# Nanobody design against a Croceimicrobium DUF2116 protein

The target is a DUF2116 family Zn-ribbon domain-containing protein from Croceimicrobium.

Target sequence: MRNCLACDGMIVGRIDKKFCDHNCRNAYHNDRNRSSRNYVQKVNRNLARNYRILEDLTENEVAEVTLPVLKAMGFDPQYFTSFVDDDSEGAIFFIYDLSYQQIANNLVIRIKELETYRNSA

Starting nanobody (VHH), numbered sequentially: QVQLVETGGGLVQAGGSLRLSCAASGNTKIIAVSGWFRQAPGKQRELVAAINVYGGTDYADSVKGRFTISRDNTKGSVYLQMNSLKPEDTAVYYCAAISISSLGGDYDYWGRGTQVTVSS

Backbone model:
């Protein structure tokens, strides 16, 4: 007796058939991939939120903001796209084309546009 | 500078509802987070609910599922919808705000408060 991998219903047909129909096959494969899609979506949402926060601050000409205020606005420092370790200025974090640097003694994040920051490094 | 004014307080029976409003005036562009605090007589002031300018919210455990904070992005007004009110919700309710320029993420702007009284 052969059962469909998706619905556990009895399969009728060729011995190598694994699914009742196309819909069952698609449901099975979609379910297998759900948790990695959910994780990628979570990362993308956090990157987008962080980017929007930095973008708005830049548009309002805010060059410095403390980490506690950033976190209160929904910024999550775990999510960035890349970083550069500059011996003279320390680590610089990027969220796409926007960047920031944490100044450890004051827990202050400076928002620097990509062109200005990369050209000065 | 920012000024905050609360309205909507009053007397309500247990199980009832009230909606508090907080109007902000002045340089409201500097507001990063708005919140509602409450203080009952003899008790410490406690955070009830907070909302940031992107709609992210946080609630005290004692009000989750009963209270809803919201924000009108156009007017900058902040609201607290209080449902299923209990006598222990009786307190002075304060609107407060965190500035973008705050060093510690502290609430630096406060309203004068509005009394909410829930009778049994």
């Amino acid at each position: 007796m052969r059962n469909c991998l998706a619905c556990d219903g009895m399969i009728v047909g060729r011995i190598d058939k694994k699914f009742c129909d196309h819909n069952c096959r698609n449901a099975y494969h979609n379910d297998r991939n759900r948790s990695s899609r959910n994780y990628v979506q979570k990362v993308n949402r956090n990157l987008a939120r962080n980017y929007r926060i930095l973008e708005d601050l830049t548009e309002n000409e805010v060059a410095e903001v403390t980490l506690p205020v950033l976190k209160a606005m929904g910024f999550d420092p775990q999510y960035f796209t890349s970083f550069v370790d500059d011996d003279s200025e320390g680590a610089i974090f990027f969220i796409y084309d926007l960047s920031y640097q944490q100044i450890a003694n004051n827990l202050v994040i400076r928002i620097k546009e990509l062109e200005t920051y990369r050209n000065s490094a | 500078q920012v000024q905050l004014v609360e309205t909507g307080g009053g007397l309500v029976q247990a199980g009832g509802s009230l909606r508090l409003s907080c109007a902000a005036s002045g340089n409201t562009k500097i507001i990063a987070v708005s919140g509602w605090f409450r203080q009952a007589p003899g008790k410490q002031r406690e955070l009830v609910a907070a909302i940031n300018v992107y709609g992210g919210t946080d609630y005290a455990d004692s009000v989750k599922g009963r209270f809803t904070i919201s924000r009108d992005n156009t007017k900058g007004s902040v609201y607290l919808q209080m449902n299923s009110l209990k006598p222990e919700d009786t307190a002075v309710y304060y609107c407060a705000a965190i500035s973008i320029s705050s060093l510690g993420g502290d609430y630096d702007y406060w309203g004068r408060g509005t009394q909410v009284t829930v009778s049994s």

All structures and binding effects described here are computational predictions, not laboratory measurements.

## Round 1: N52D/Y54F/G104R

N52D/Y54F/G104R is predicted to diminish binding sharply, so the starting design remains the parent. In its CDR2, N52 hydrogen-bonds to the backbone of target A72 and M73, while Y54 lies against target R52, I53 and M73 and hydrogen-bonds to D56. G104, in CDR3, only grazes target P68. The variant cannot be placed reliably, but both CDR2 mutations remove hydrogen-bond donors, a plausible cost.

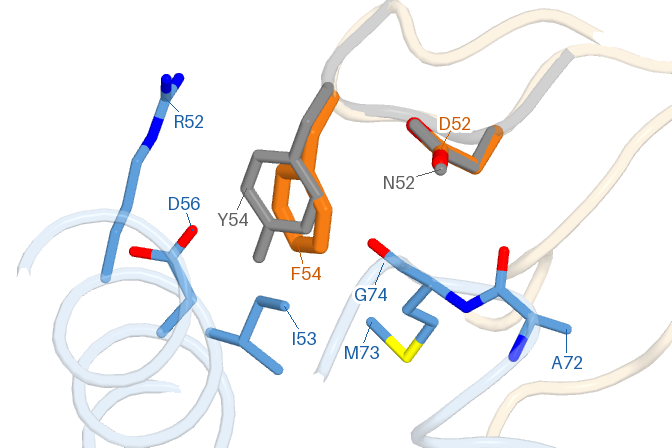
Y54F and N52D overlaid on the parent's pose near target R52, D56, A72 and M73, with old side chains gray, new ones orange and target residues blue. Dashes in these pictures mark polar contacts in a single prediction; a bond that most other predictions lack is treated as absent in the text.

## Round 2: S99T/I100V/G104N

S99T/I100V/G104N ranks higher and becomes the parent. In CDR3, the shorter V100 keeps isoleucine's hydrophobic contacts with target L57 and V62. T99 and N104, like their predecessors, just reach target V69 and P68, respectively. These unchanged contacts do not explain the gain.

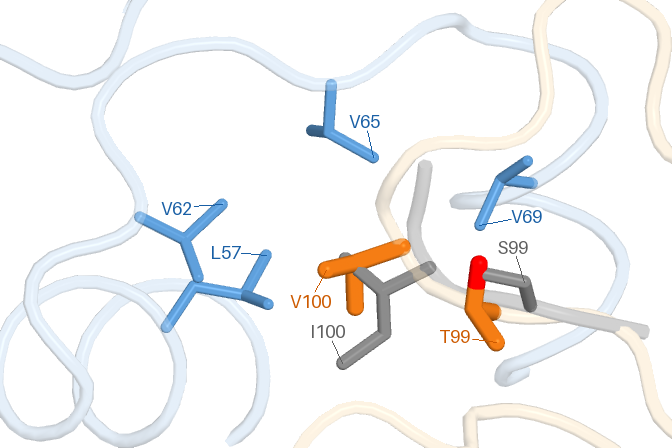
I100V and S99T beside target L57, V62, V65 and V69.

## Round 3: G56A/S101Y

G56A/S101Y is expected to enhance affinity, and both mutations join the parent. Binder S101 has no stable partner, whereas Y101 rests against target V62, possibly extending the hydrophobic contact made by neighboring V100. CDR2 position 56 makes no lasting contact in either form, though alanine could contribute by restricting the loop.

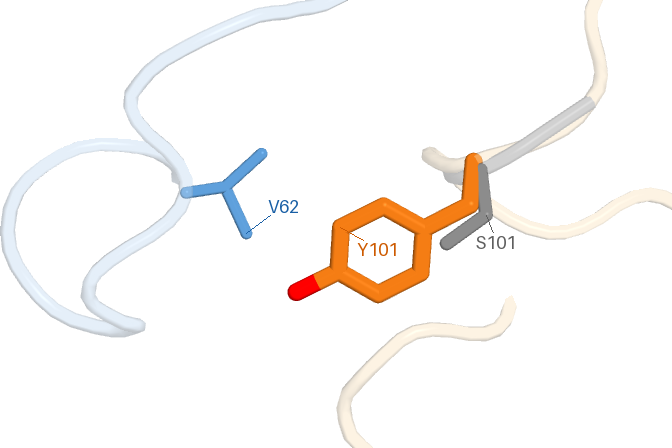
S101Y beside target V62.

## Round 4: I98R/T99S/L103P

With I98R/T99S/L103P, predicted binding is greatly reduced, and the parent stays. Its I98 and T99 brush target V69, and its L103 backbone hydrogen-bonds to target T66. The variant's pose is uncertain. Proline lacks an amide hydrogen and may disrupt that backbone pairing, while arginine would bring charge toward a nonpolar surface.

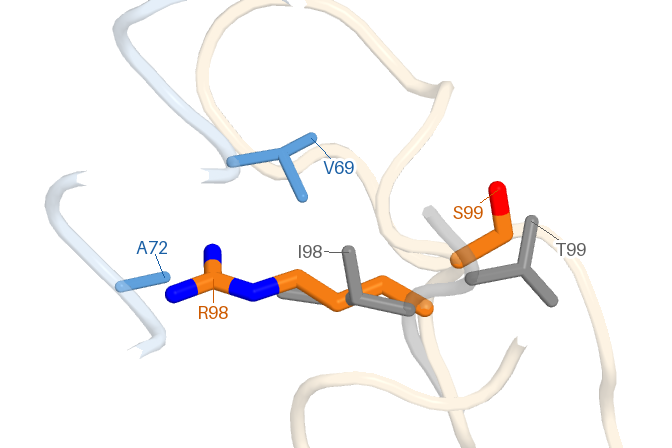
I98R and T99S overlaid on the parent's pose near target V69 and A72.

## Round 5: N52G/N104D

N52G/N104D ranks far lower and is dropped. Glycine gives up N52's hydrogen bonds to target A72 and M73, and binder D104 loses the light contact with target P68. Binder Y54 gains a hydrogen bond to the backbone of target R52 but stops leaning on M73, suggesting that N52 also helps position this nearby ring.

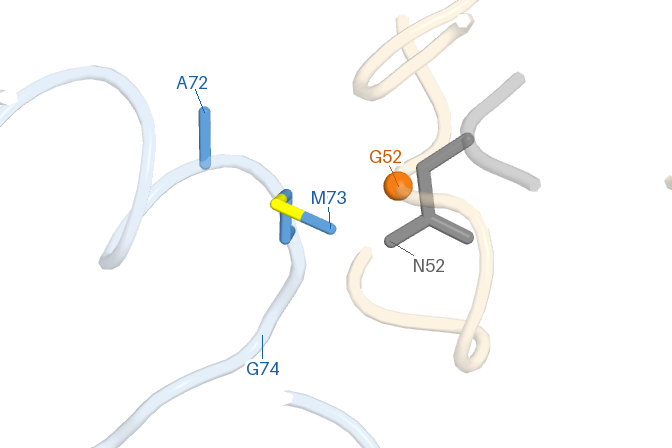
N52G beside target A72, M73 and G74.

## Round 6: A32L/L103S

A32L/L103S is predicted to bind much worse and is not kept. The parent's A32, in CDR1, sits against target M73, where leucine may be too bulky. Binder L103 bonds to target T66 through its backbone, which serine could do in principle. Without a dependable pose, the cause stays unresolved.

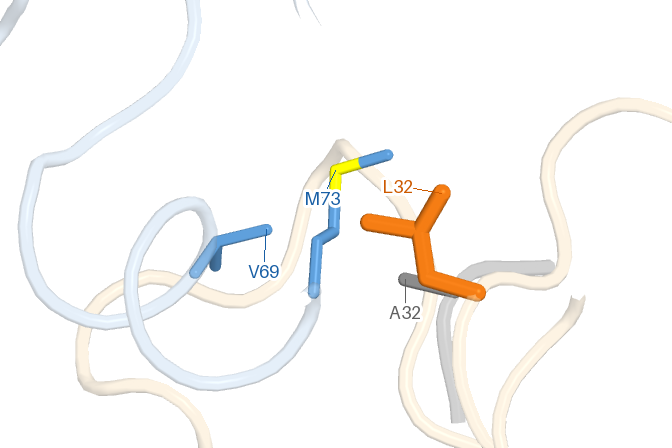
A32L beside target V69 and M73.

## Round 7: T99Y/S102L

T99Y/S102L is expected to reduce affinity substantially, leaving the parent in place. Despite its size, binder Y99 still only skims target V69. Binder L102 retains the backbone hydrogen bond to target T66, but neighboring L103 trades its own for simple packing. The added bulk may pull CDR3 out of alignment with this target strand.

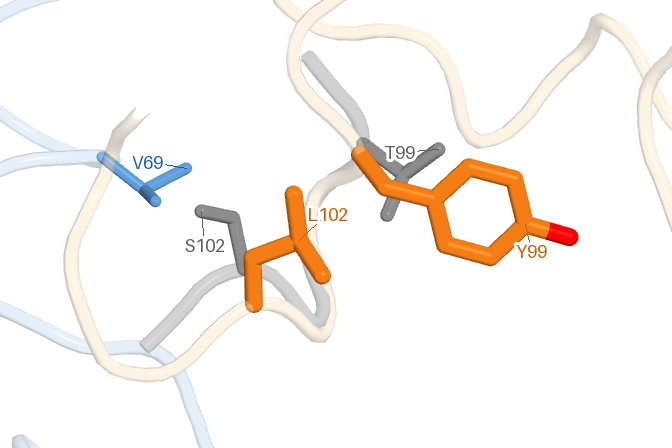
S102L and T99Y with target V69.

## Round 8: Y101R/S102G/G105H

Y101R/S102G/G105H ranks lower and is set aside. R101 loses tyrosine's contact with target V62, and binder positions 102 and 103 both lose their hydrogen bonds to target T66, perhaps because glycine loosens the loop. H105 meets target P68 more fully than G105 does, apparently without compensating.

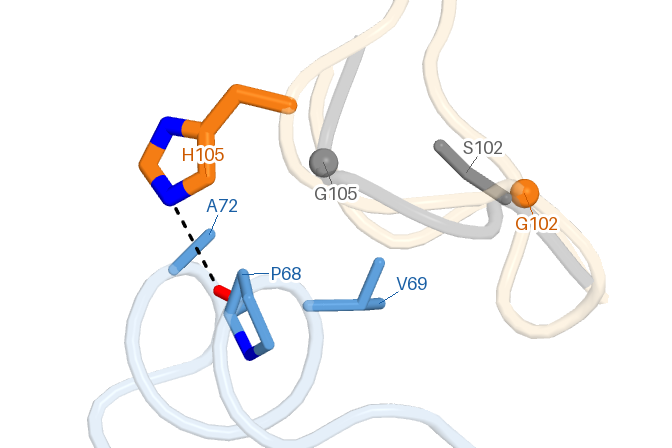
G105H and S102G near target P68, V69 and A72.

## Round 9: A32S/T99F

Predicted binding is strongly reduced by A32S/T99F, so neither mutation is retained. S32 still contacts target M73, and F99 remains at the edge of target V69. Binder V100, however, comes away from target L57. The adjacent ring may displace it, and polar serine may suit methionine less well than alanine does.

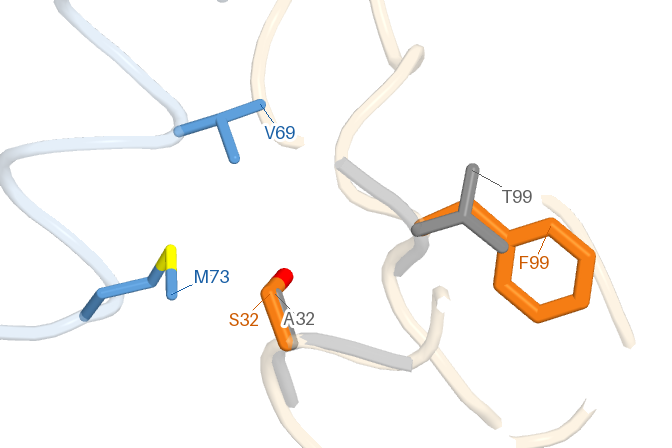
A32S and T99F beside target V69 and M73.

## Round 10: I98M/N104H/G105M

I98M/N104H/G105M leaves predicted binding essentially unchanged, and the parent stands. M98 keeps a marginal contact with target V69, while H104 loses touch with target P68. M105 settles against target P68, V69 and A72, and binder K29 gains a backbone hydrogen bond to target N60. These gains may be offset by losses: binder V33 leaves target A72, and L103 no longer hydrogen-bonds to target T66.

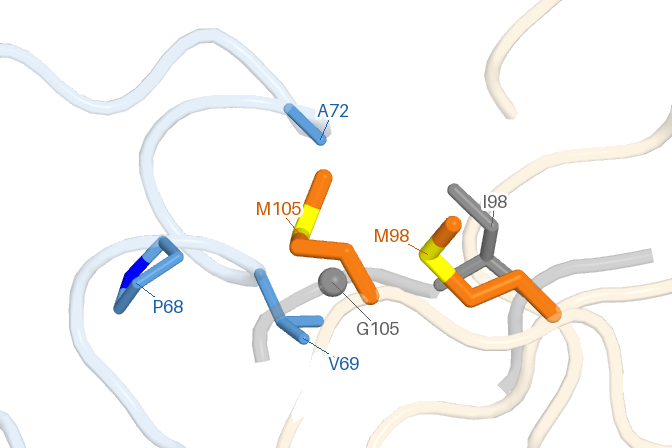
G105M and I98M beside target P68, V69 and A72.

## Round 11: N52I/N104F/G105Y

N52I/N104F/G105Y is predicted to diminish binding severely and is discarded. No reliable complex emerges. Isoleucine cannot reproduce N52's side-chain hydrogen bonds to the target backbone, and the new rings may crowd target P68 and V69, which parent positions 104 and 105 approach only lightly.

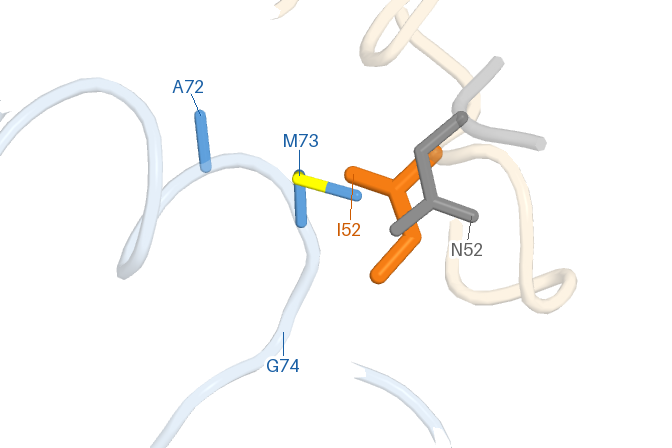
N52I beside target A72, M73 and G74.

## Round 12: Y54D/S102L/N104M

Y54D/S102L/N104M ranks far lower than the parent, which is retained. The variant's placement is unclear, but aspartate removes the ring covering target I53 and M73 and could repel target D56. The CDR3 mutations, near target T66 and P68, may also contribute, as S102L appears in round 7 too.

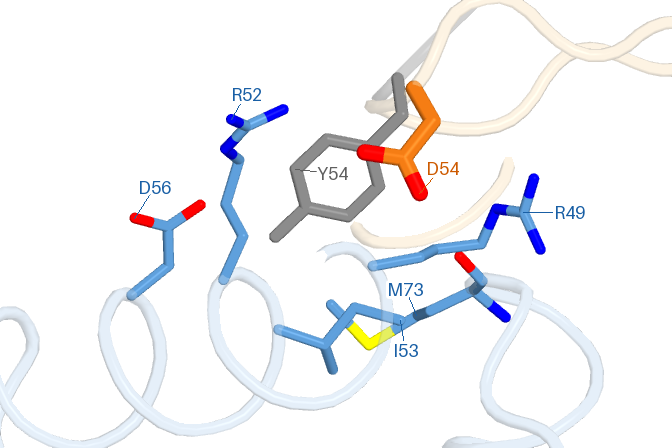
Y54D overlaid on the parent's pose near target R52, I53, D56 and M73.

## Round 13: Y54Q/T99W/G105L

Y54Q/T99W/G105L is predicted to bind far worse and goes no further. Q54 contacts target R49 and I53 and hydrogen-bonds to R52, abandoning D56 and M73; binder V53 now meets that methionine. In CDR3, W99 hardly engages target V69, L105 lies against target P68 and V69, and L103 loses its bond to target T66. The new contacts seem poor substitutes for the old.

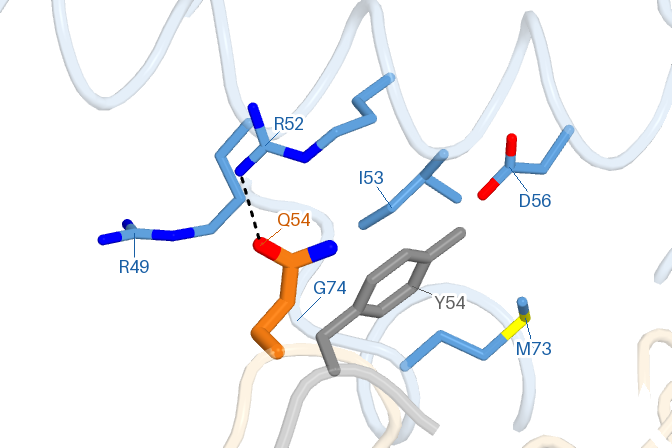
Y54Q among target R49, R52, I53, D56 and M73.

## Round 14: K29L/Y54P/T99R

K29L/Y54P/T99R is expected to reduce affinity greatly, so the parent carries on. Its K29 and T99 make only glancing contact with target N60 and V69, respectively. Losing Y54's ring and its hydrogen bond to target D56 therefore seems the likelier cause, although there is no trustworthy pose to check.

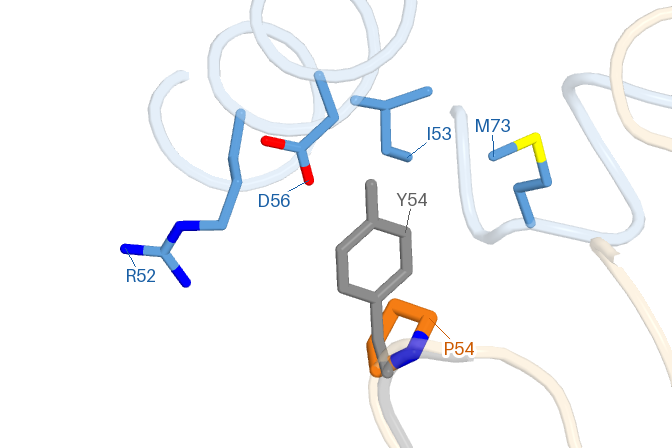
Y54P overlaid on the parent's pose near target R52, I53, D56 and M73.

## Round 15: N52W/S102D

N52W/S102D ranks much lower and is not adopted. The modelled complex is unreliable. Tryptophan probably fits poorly where the compact N52 bonds to target A72 and M73, and D102 adds charge to the segment that pairs with target T66.

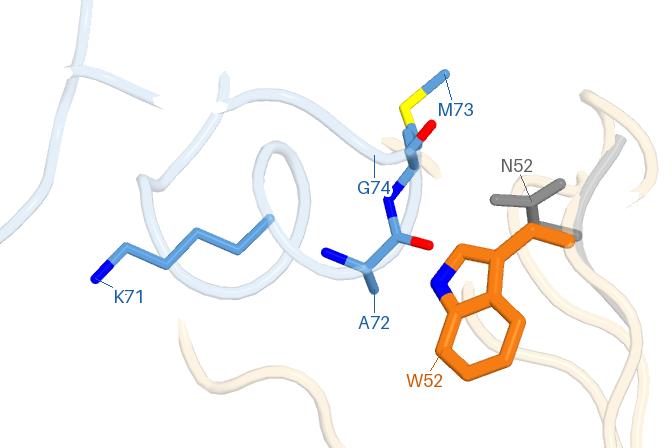
N52W overlaid on the parent's pose near target K71, A72, M73 and G74.

## Round 16: N52P/T99S/G105D

With N52P/T99S/G105D, predicted binding is reduced, and the parent is kept. P52 stays against target M73 but lacks asparagine's hydrogen bonds, while S99 and D105 remain peripheral, near target V69. Binder Y54 exchanges its packing with target M73 for a backbone-to-backbone hydrogen bond and also reaches target R49. This may explain why the drop is milder than in other rounds that replace N52.

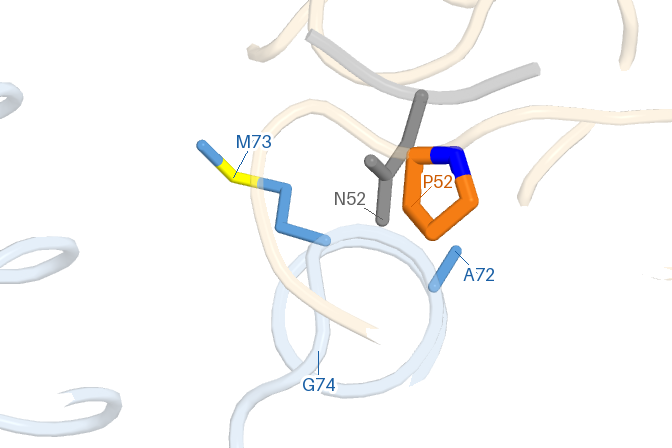
N52P beside target A72, M73 and G74.

## Final design: G56A/S99T/I100V/S101Y/G104N

The best design comes from round 3: QVQLVETGGGLVQAGGSLRLSCAASGNTKIIAVSGWFRQAPGKQRELVAAINVYGATDYADSVKGRFTISRDNTKGSVYLQMNSLKPEDTAVYYCAAITVYSLNGDYDYWGRGTQVTVSS

It is predicted to bind far better than the starting nanobody, with moderate confidence in the modelled interface.

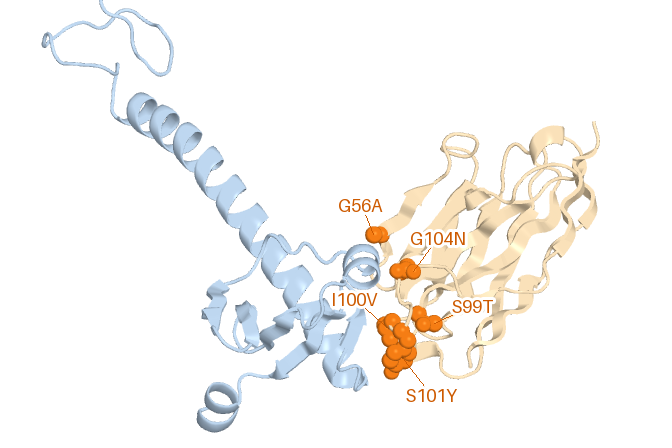
The final complex, with the target pale blue, the binder pale orange and side chains that differ from the start as orange spheres.

## What the predictions favor

No mutation is tested alone, so individual preferences are inferences. Around target A72 and M73, the predictions favor small, nonpolar A32 and V33 in CDR1, together with the hydrogen-bonding amide of N52 in CDR2. At binder position 54 they favor tyrosine, whose ring covers target R52, I53 and M73 while its hydroxyl can reach D56. Every variant replacing N52 or Y54 ranks lower.

In CDR3, the favored arrangement places aliphatic V100 against target L57, V62 and M73, aromatic Y101 against target V62, and the backbone of S102 and L103 within hydrogen-bonding reach of target T66. Variants with extra packing at binder position 105 show no net gain, and each loses the L103 hydrogen bond.

The predictions argue against bulky residues at binder position 99, larger or polar ones at 32, and mutations that disturb either the CDR2 hydrogen bonds or the CDR3 backbone's pairing with target T66.